# Fitting a minibinder to a strand of a histidine phosphatase family protein

An arginine projected from an exposed β-strand of the target, a histidine phosphatase family protein from Luteipulveratus, offering a charged tip for salt bridges and a long stem for packing. A 92-residue minibinder paired its own third strand with this one.

Target sequence: MTADVLIIQHAEKCAESGDPDLTERGCQQADALAERLVSARPVLLLTSPRLRAVRTADVIGAATGLDATVVDELRERSSWPGPDELPEEEFLSDWRQSCRDRAFRPRIGDSSLATAERMIRVMRSAARRAEHGPAVLVTHSGATVDLLRDLVGDRQLEHRYPGAVESGLPGTAVTHVAVTPTDDVRVVSIGDVGHLTEALVSGHLPDEVAIGRLP

Starting binder sequence: MRVFVEVDYDENSGEWYAQAILYDDGDPDNILNLNLEFKADKSVDEIAEKFIEKIKEFKDIKIDEEKTRKKLKKGLKEAIKEVKKELKRRRR

A model of the two together, with the target as the first chain:
């Protein structure tokens, strides 16, 4: 009846542009996450097409016995394609504008509103498919935040997880929602990293965010 | 329990849509996002009661039903009034 959906920020990625793989810390984050998810007995595993998400999902799949399915709608709000296509500062300027104005459409990617719309559809579809266990969606912090802005509003999101809109969620953070057959949602937790030691939590320092953690 | 209500009207379908977000400042595990489609002939009392029924589907959530119902009715009345005012302005 009501289905649990676990919405996962991919593990920490390397700093280079394009579609980089996970860092060593990211691999450790993914291992810890997978260990946590085994006891939840998930029945569905969906992932963003980006390498960082696919790699995180592969670790989960190996531990749980599930095959990950790529779902384009789980992609990030905007992913920096590299300096030849859009200078980094212009990408960051668009990203910040998306945070301030949910209708703003960046030069690369989707507006916050459009991102939330597709994330809601995937969440609902996954909930309908998840029988007798949770669905796991491996996605990105911008997309997750855009969904949360729709589900709880900016005031409550800032209250429950300060800084999420501007700074995102840490690698392998788990956002847990419960979805009814009539599409009502209970937000059970936001950005939970209970499976990580303090040393494994990424995204902590503001000085490191702009360079190494571009979506 | 705090209650925030938004309402929208789709002129093409003639359907009204309400979203209620409910939360308790002292309990972060009780943020609810509830959605309801309704027709113009439904009273605020009927709509609020349907929201109460939806809340009760979450077995582990405890609410003061009467206080929550009152807040829902107030929020619905205010939100519907604002949409109707906007619709009249556009017809002028």

All structures and effects described here were computed predictions, untested by experiment. Each step was made from, and compared with, the working design, meaning the best so far.

## The helix and strand facing target Asp184

Step 1. In the Glu57→Asp variant, the predicted interaction with the target was preserved. Binder Glu57 had sat near the like charge of target Asp184, while the shorter aspartate made no lasting contact. Removing that encounter brought no evident benefit, so glutamate stayed.

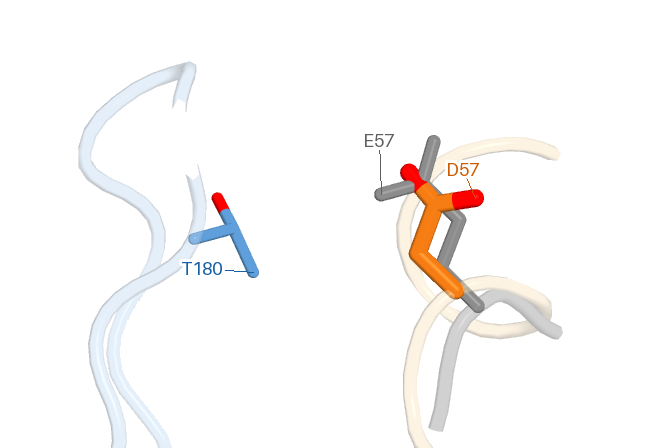
Glu57→Asp near target Thr180, with the old side chain gray, the new one orange and the target blue. Here and below, any dashes link polar atoms that lie close in one sampled model; only those that persist from model to model count as bonds in the text.

Step 2. When it came to Leu34→His, Lys54→Phe and Glu57→Ile, predicted binding got far worse. Binder Leu34 and Lys54 had rested against target Asp184, with the lysine also forming a salt bridge to it and a hydrogen bond to target Thr182. Phenylalanine could supply neither bond, but the discarded variant had no reliable docking arrangement, and no single substitution could be blamed.

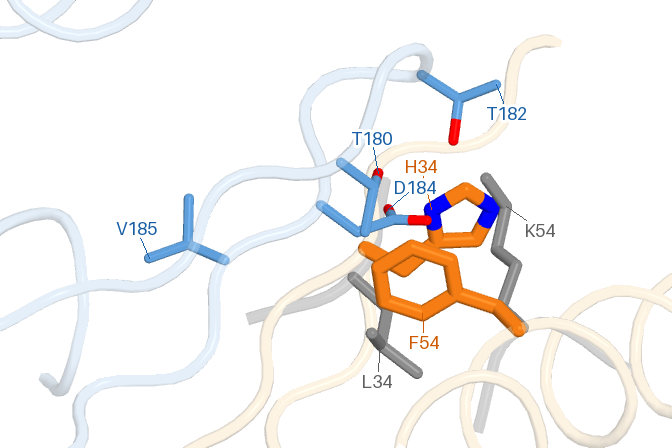
Lys54→Phe and Leu34→His overlaid on the earlier pose, near target Thr182 and Asp184.

## The sheet and its adjoining loop

Step 3. All told, the Ile21→Thr variant was predicted to bind more weakly. On the binder's second strand, Ile21 had packed against target Val152, whereas threonine only grazed target Leu151 and Val152. The smaller side chain probably surrendered packing without gaining a hydrogen bond, and it was dropped.

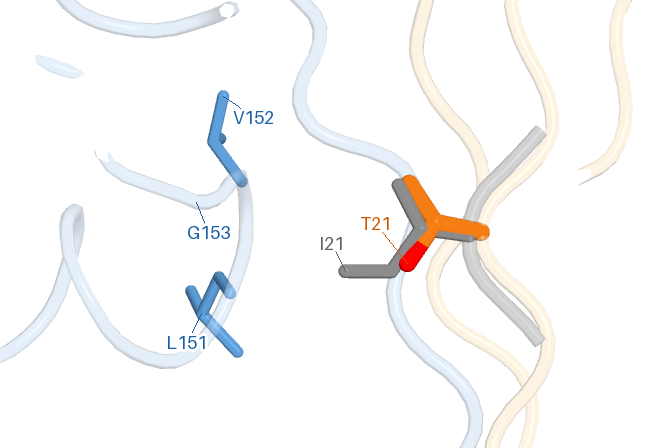
Ile21→Thr beside target Leu151, Val152 and Gly153.

Step 4. What Tyr23→Thr, Ile31→Trp and Asp60→Glu did to predicted binding was weaken it. Binder Thr23 lost the tyrosine's hydrogen bond to target Gln156, although Trp31 reached further, to target Gln156 and Ile190, and Glu60 kept the salt bridge to target Arg186. Broader contact did not ensure a better fit, and the set was rejected.

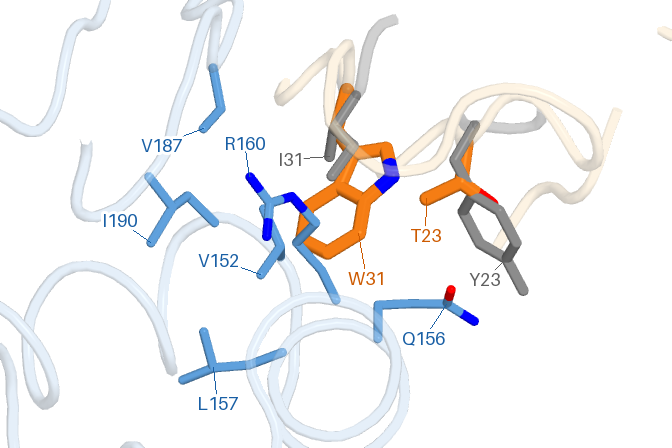
Ile31→Trp and Tyr23→Thr among target Val152, Gln156, Arg160 and Ile190.

Step 5. In the Asp29→Pro variant, the modelled interaction was strengthened. The binder's loop aspartate had merely brushed target Val187 and Val188, but the proline backbone accepted a hydrogen bond from target Arg160. Binder Ile31 gained packing against target Val187, and binder Tyr23 moved its hydrogen bond from target Gln156 to the Val152 backbone. Proline's ring may have held the loop in a favorable shape, and it entered the working design.

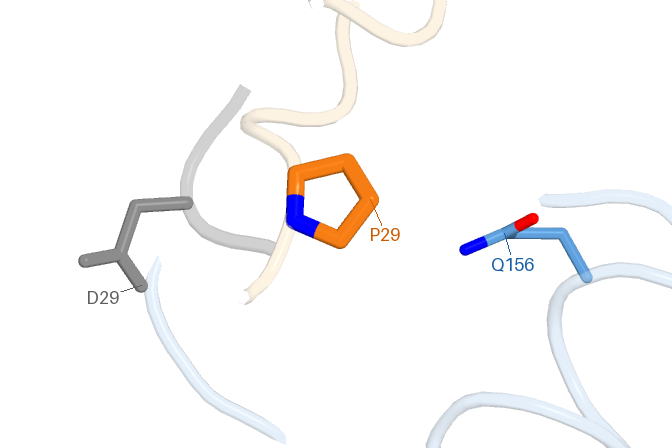
Asp29→Pro near target Gln156, with the old binder overlaid on the new pose.

Step 6. With Asn35→Ala, predicted binding got worse. This third-strand position kept its backbone hydrogen bond to target Asp184, but a methyl group could not replace the amide's bond to the target Asp183 backbone. The site perhaps preferred a longer, polar side chain, and asparagine remained.

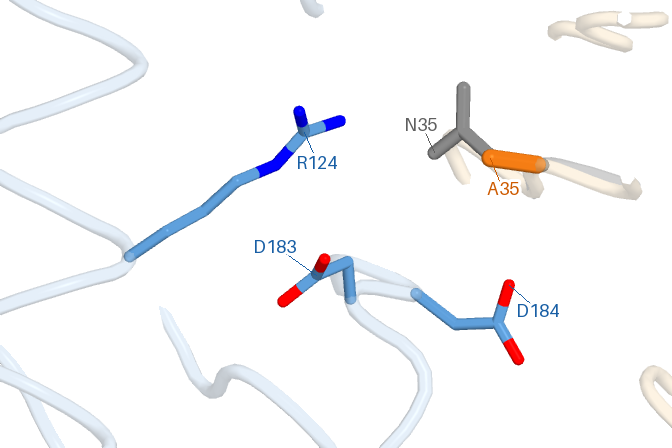
Asn35→Ala beside target Arg124, Asp183 and Asp184.

Step 7. Overall, the Pro28→Leu variant was expected to bind more weakly. Binder Pro28 had leaned on target Arg160, while leucine found no stable partner. The binder also lost Ile31's packing against target Val187 and the hydrogen bonds from Tyr23 and Asn33 to the target backbone at Val152 and Asp150. A change in the loop seemed to have disturbed the sheet, so proline was kept.

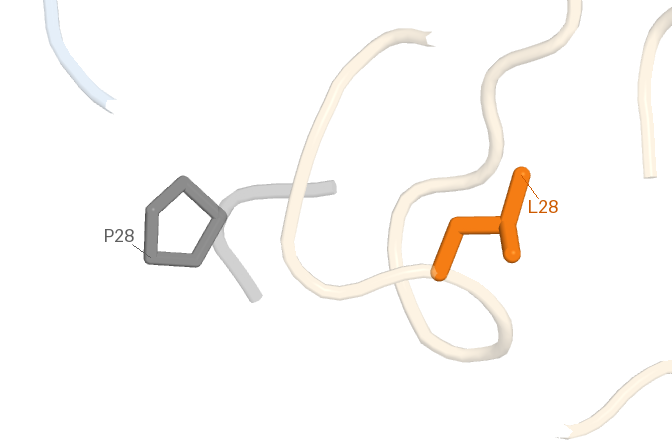
Pro28→Leu, with the old binder overlaid on the new pose.

Step 8. What Pro28→Lys, Leu34→Val and Phe58→Leu did to computed binding was weaken it greatly. The original binder residues had packed against target Arg160, Asp184 and the Thr180–Arg186 pair, respectively. The variant could not be placed reliably and was discarded. A positive charge near arginine and the shrinking of two packing side chains were plausible, inseparable causes.

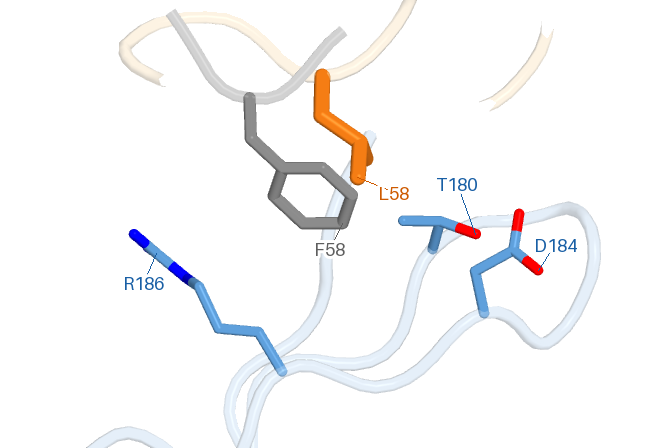
Phe58→Leu beside target Thr180, Asp184 and Arg186.

Step 9. In the variant with Arg2→Lys, Gln19→Phe and Pro29→Asp, the predicted interaction was weakened. Binder Lys2 lost the arginine's hydrogen bond to target Gln156, and Phe19 lost a faint contact with target Asp150. Restoring Asp29 came with the loss of the contacts gained in step 5, which made it a likely contributor. None was carried forward.

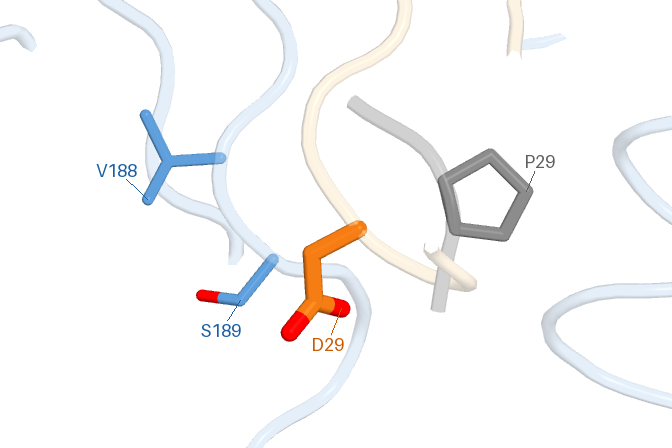
Pro29→Asp near target Val188 and Ser189, with the old binder overlaid on the new pose.

## The first and second strands

Step 10. When it came to Phe4→His, predicted binding got better. Neither side chain, on the binder's first strand, touched the target consistently, so the contacts did not explain the gain. His4 joined the working design.

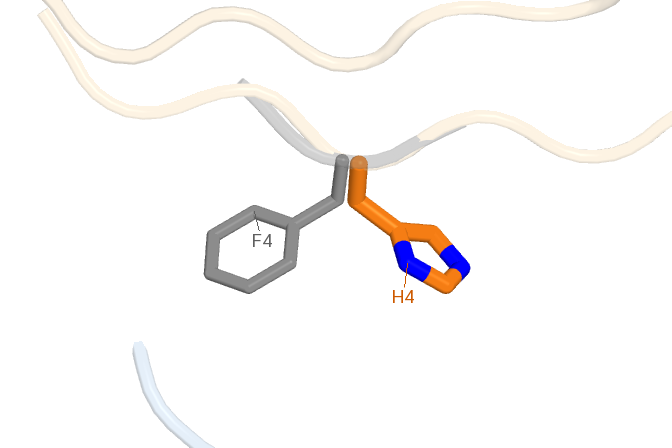
Phe4→His, with no target residue near enough to be drawn.

Step 11. All told, the Gln19→Lys variant was predicted to bind no differently. Binder Gln19 had skimmed target Asp150, and lysine formed a hydrogen bond to that residue's backbone. The cost of ordering a flexible side chain may have offset the bond, and glutamine stayed.

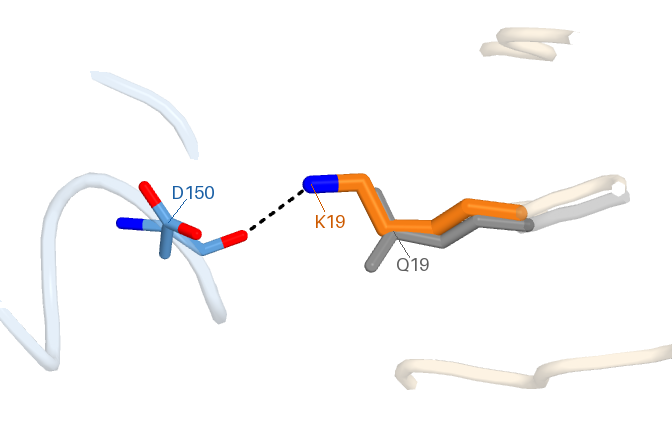
Gln19→Lys beside target Asp150.

Step 12. What Ile21→Asn, Asn30→Val and Ile47→Leu did to modelled binding was strengthen it. Binder Ile21 by now only brushed the target, whereas asparagine hydrogen-bonded to the backbone of target Leu151, something threonine had not done. Binder Val30 gave up a hydrogen bond to target Arg186, and position 47 stayed out of contact.

Nearby, binder Tyr23 gained packing against target Val152, the Asp24 backbone bonded to target Arg160, and Asp25 bonded to target His159. The loop prolines released target Arg160, and binder Asn33 lost its bond to the target Asp150 backbone. The benefit could not be assigned to one substitution, and all three were carried forward.

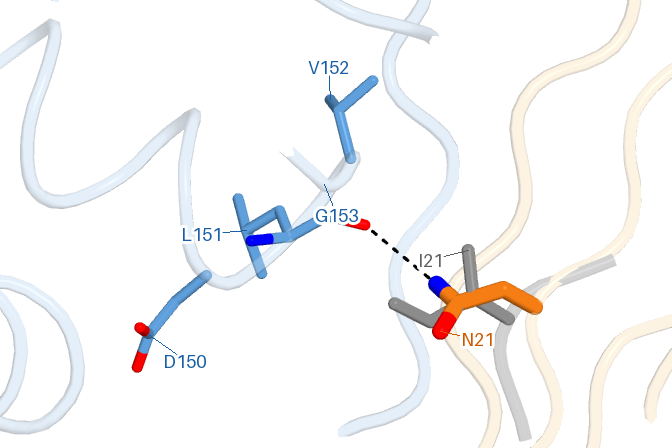
Ile21→Asn beside target Asp150, Leu151, Val152 and Gly153.

## Around target Arg186 and Arg160

Step 13. In the Asp60→Ser variant, the predicted interaction was preserved. Binder Asp60 now scarcely reached target Arg186. Serine hydrogen-bonded to that arginine, but binder Arg2 lost its bond to target Gln156. The changes may have cancelled, and aspartate remained.

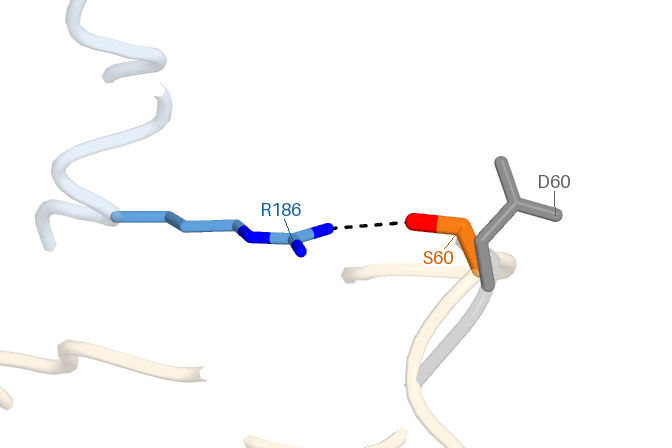
Asp60→Ser beside target Arg186.

Step 14. With Tyr23→Val, Pro28→Asn and Pro29→Leu, predicted binding got much worse. Binder Val23 still met target Gln156 but lost the tyrosine's packing and hydrogen bond at target Val152. Position 28 remained marginal, Leu29 lacked the backbone bond that proline now made to target Arg186, and binder Phe58 slipped off target Thr2 and Val185. Removing the aromatic ring and both prolines probably loosened the whole fit, and the set was rejected.

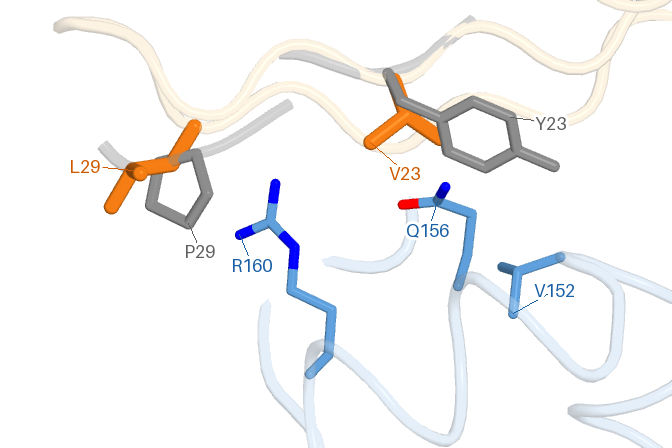
Tyr23→Val and Pro29→Leu near target Val152, Gln156 and Arg160.

Step 15. Taken together, Asp24→Asn, Leu32→Arg and Lys54→Phe gave far weaker predicted binding. The binder's Asp24 backbone had bonded to target Arg160, and Leu32 had lain against target Arg186. No dependable complex emerged, and the variant was dropped. Arg32 may have repelled the target arginine, while Phe54 again removed the charge that had paired with target Asp184.

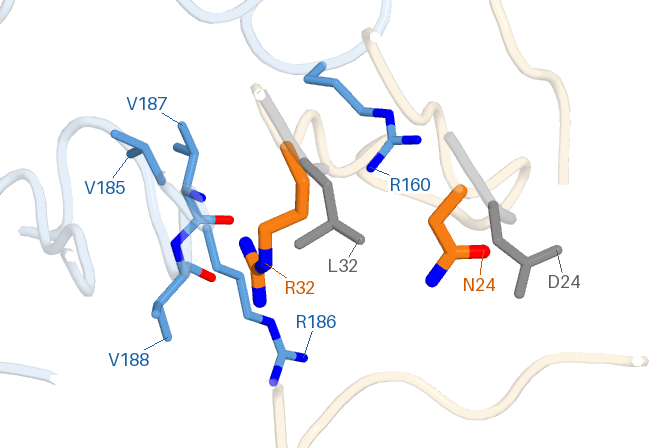
Leu32→Arg and Asp24→Asn overlaid on the earlier pose, near target Arg160 and Arg186.

## The third strand beside target Asp184

Step 16. What Leu34→Tyr did to predicted binding was weaken it severely. Binder Leu34 had packed against target Asp184, and this substitution alone left no trustworthy placement. Histidine and valine had also appeared here in much poorer combinations, which was consistent with a need for leucine's particular size and shape. Leucine was retained.

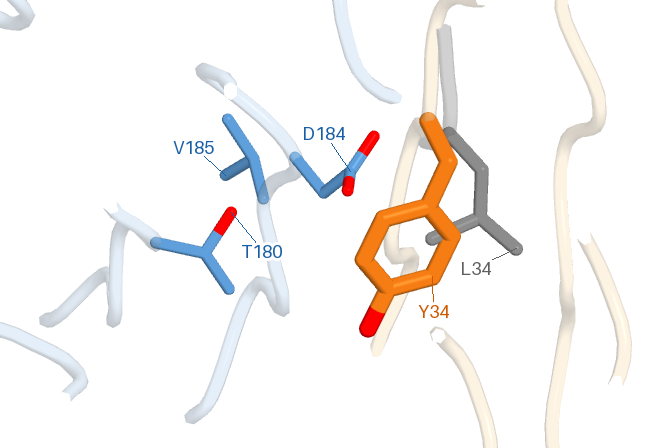
Leu34→Tyr overlaid on the earlier pose, near target Thr180, Asp184 and Val185.

Step 17. In the Asn35→Lys variant, the computed interaction was preserved. Binder Lys35 kept the backbone bond to target Asp184, lost the bond to target Asp183 and approached the like charge of target Arg124. The missing bond therefore seemed insufficient to explain alanine's result, and lysine's length or polarity may have compensated. Asparagine stayed.

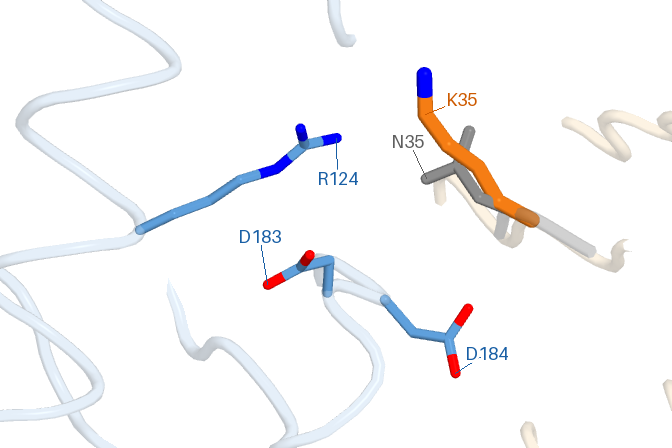
Asn35→Lys beside target Arg124, Asp183 and Asp184.

## The interface as a whole

The best design carried Phe4→His, Ile21→Asn, Asp29→Pro, Asn30→Val and Ile47→Leu. It was predicted to bind far better than the starting binder, with a confidently modelled interface.

Final binder sequence: MRVHVEVDYDENSGEWYAQANLYDDGDPPVILNLNLEFKADKSVDELAEKFIEKIKEFKDIKIDEEKTRKKLKKGLKEAIKEVKKELKRRRR

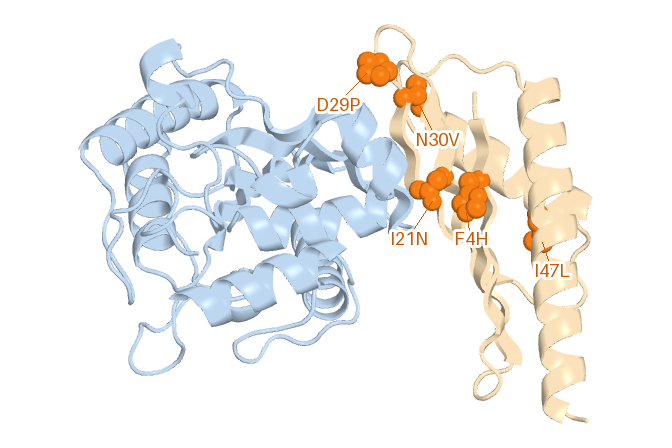
The final complex, with the target pale blue, the binder pale orange and the substituted side chains as orange spheres.

The predictions favored a paired strand, with the backbones of binder Ile31 and Asn33 bonded to target Val187 and Val185. Around it, hydrophobic binder Leu32, Phe58 and Ile61 lay against target Arg186, while binder Leu34 and the positive Lys54 met target Asp184. Toward the target's helical surface, they favored an aromatic hydrogen-bond donor at binder position 23, prolines at 28 and 29 and, as part of a combination, an amide at 21. Histidine at binder position 4 was preferred without any steady contact, and position 35 accepted asparagine or lysine.

They disfavored tyrosine at binder position 34, threonine at 21, leucine at 28 and alanine at 35, along with combinations that removed binder Tyr23, Leu32, Lys54 or Phe58. New hydrogen bonds from positions 19 and 60 brought no predicted gain, which suggested that loop shape and packing around the paired strand mattered more.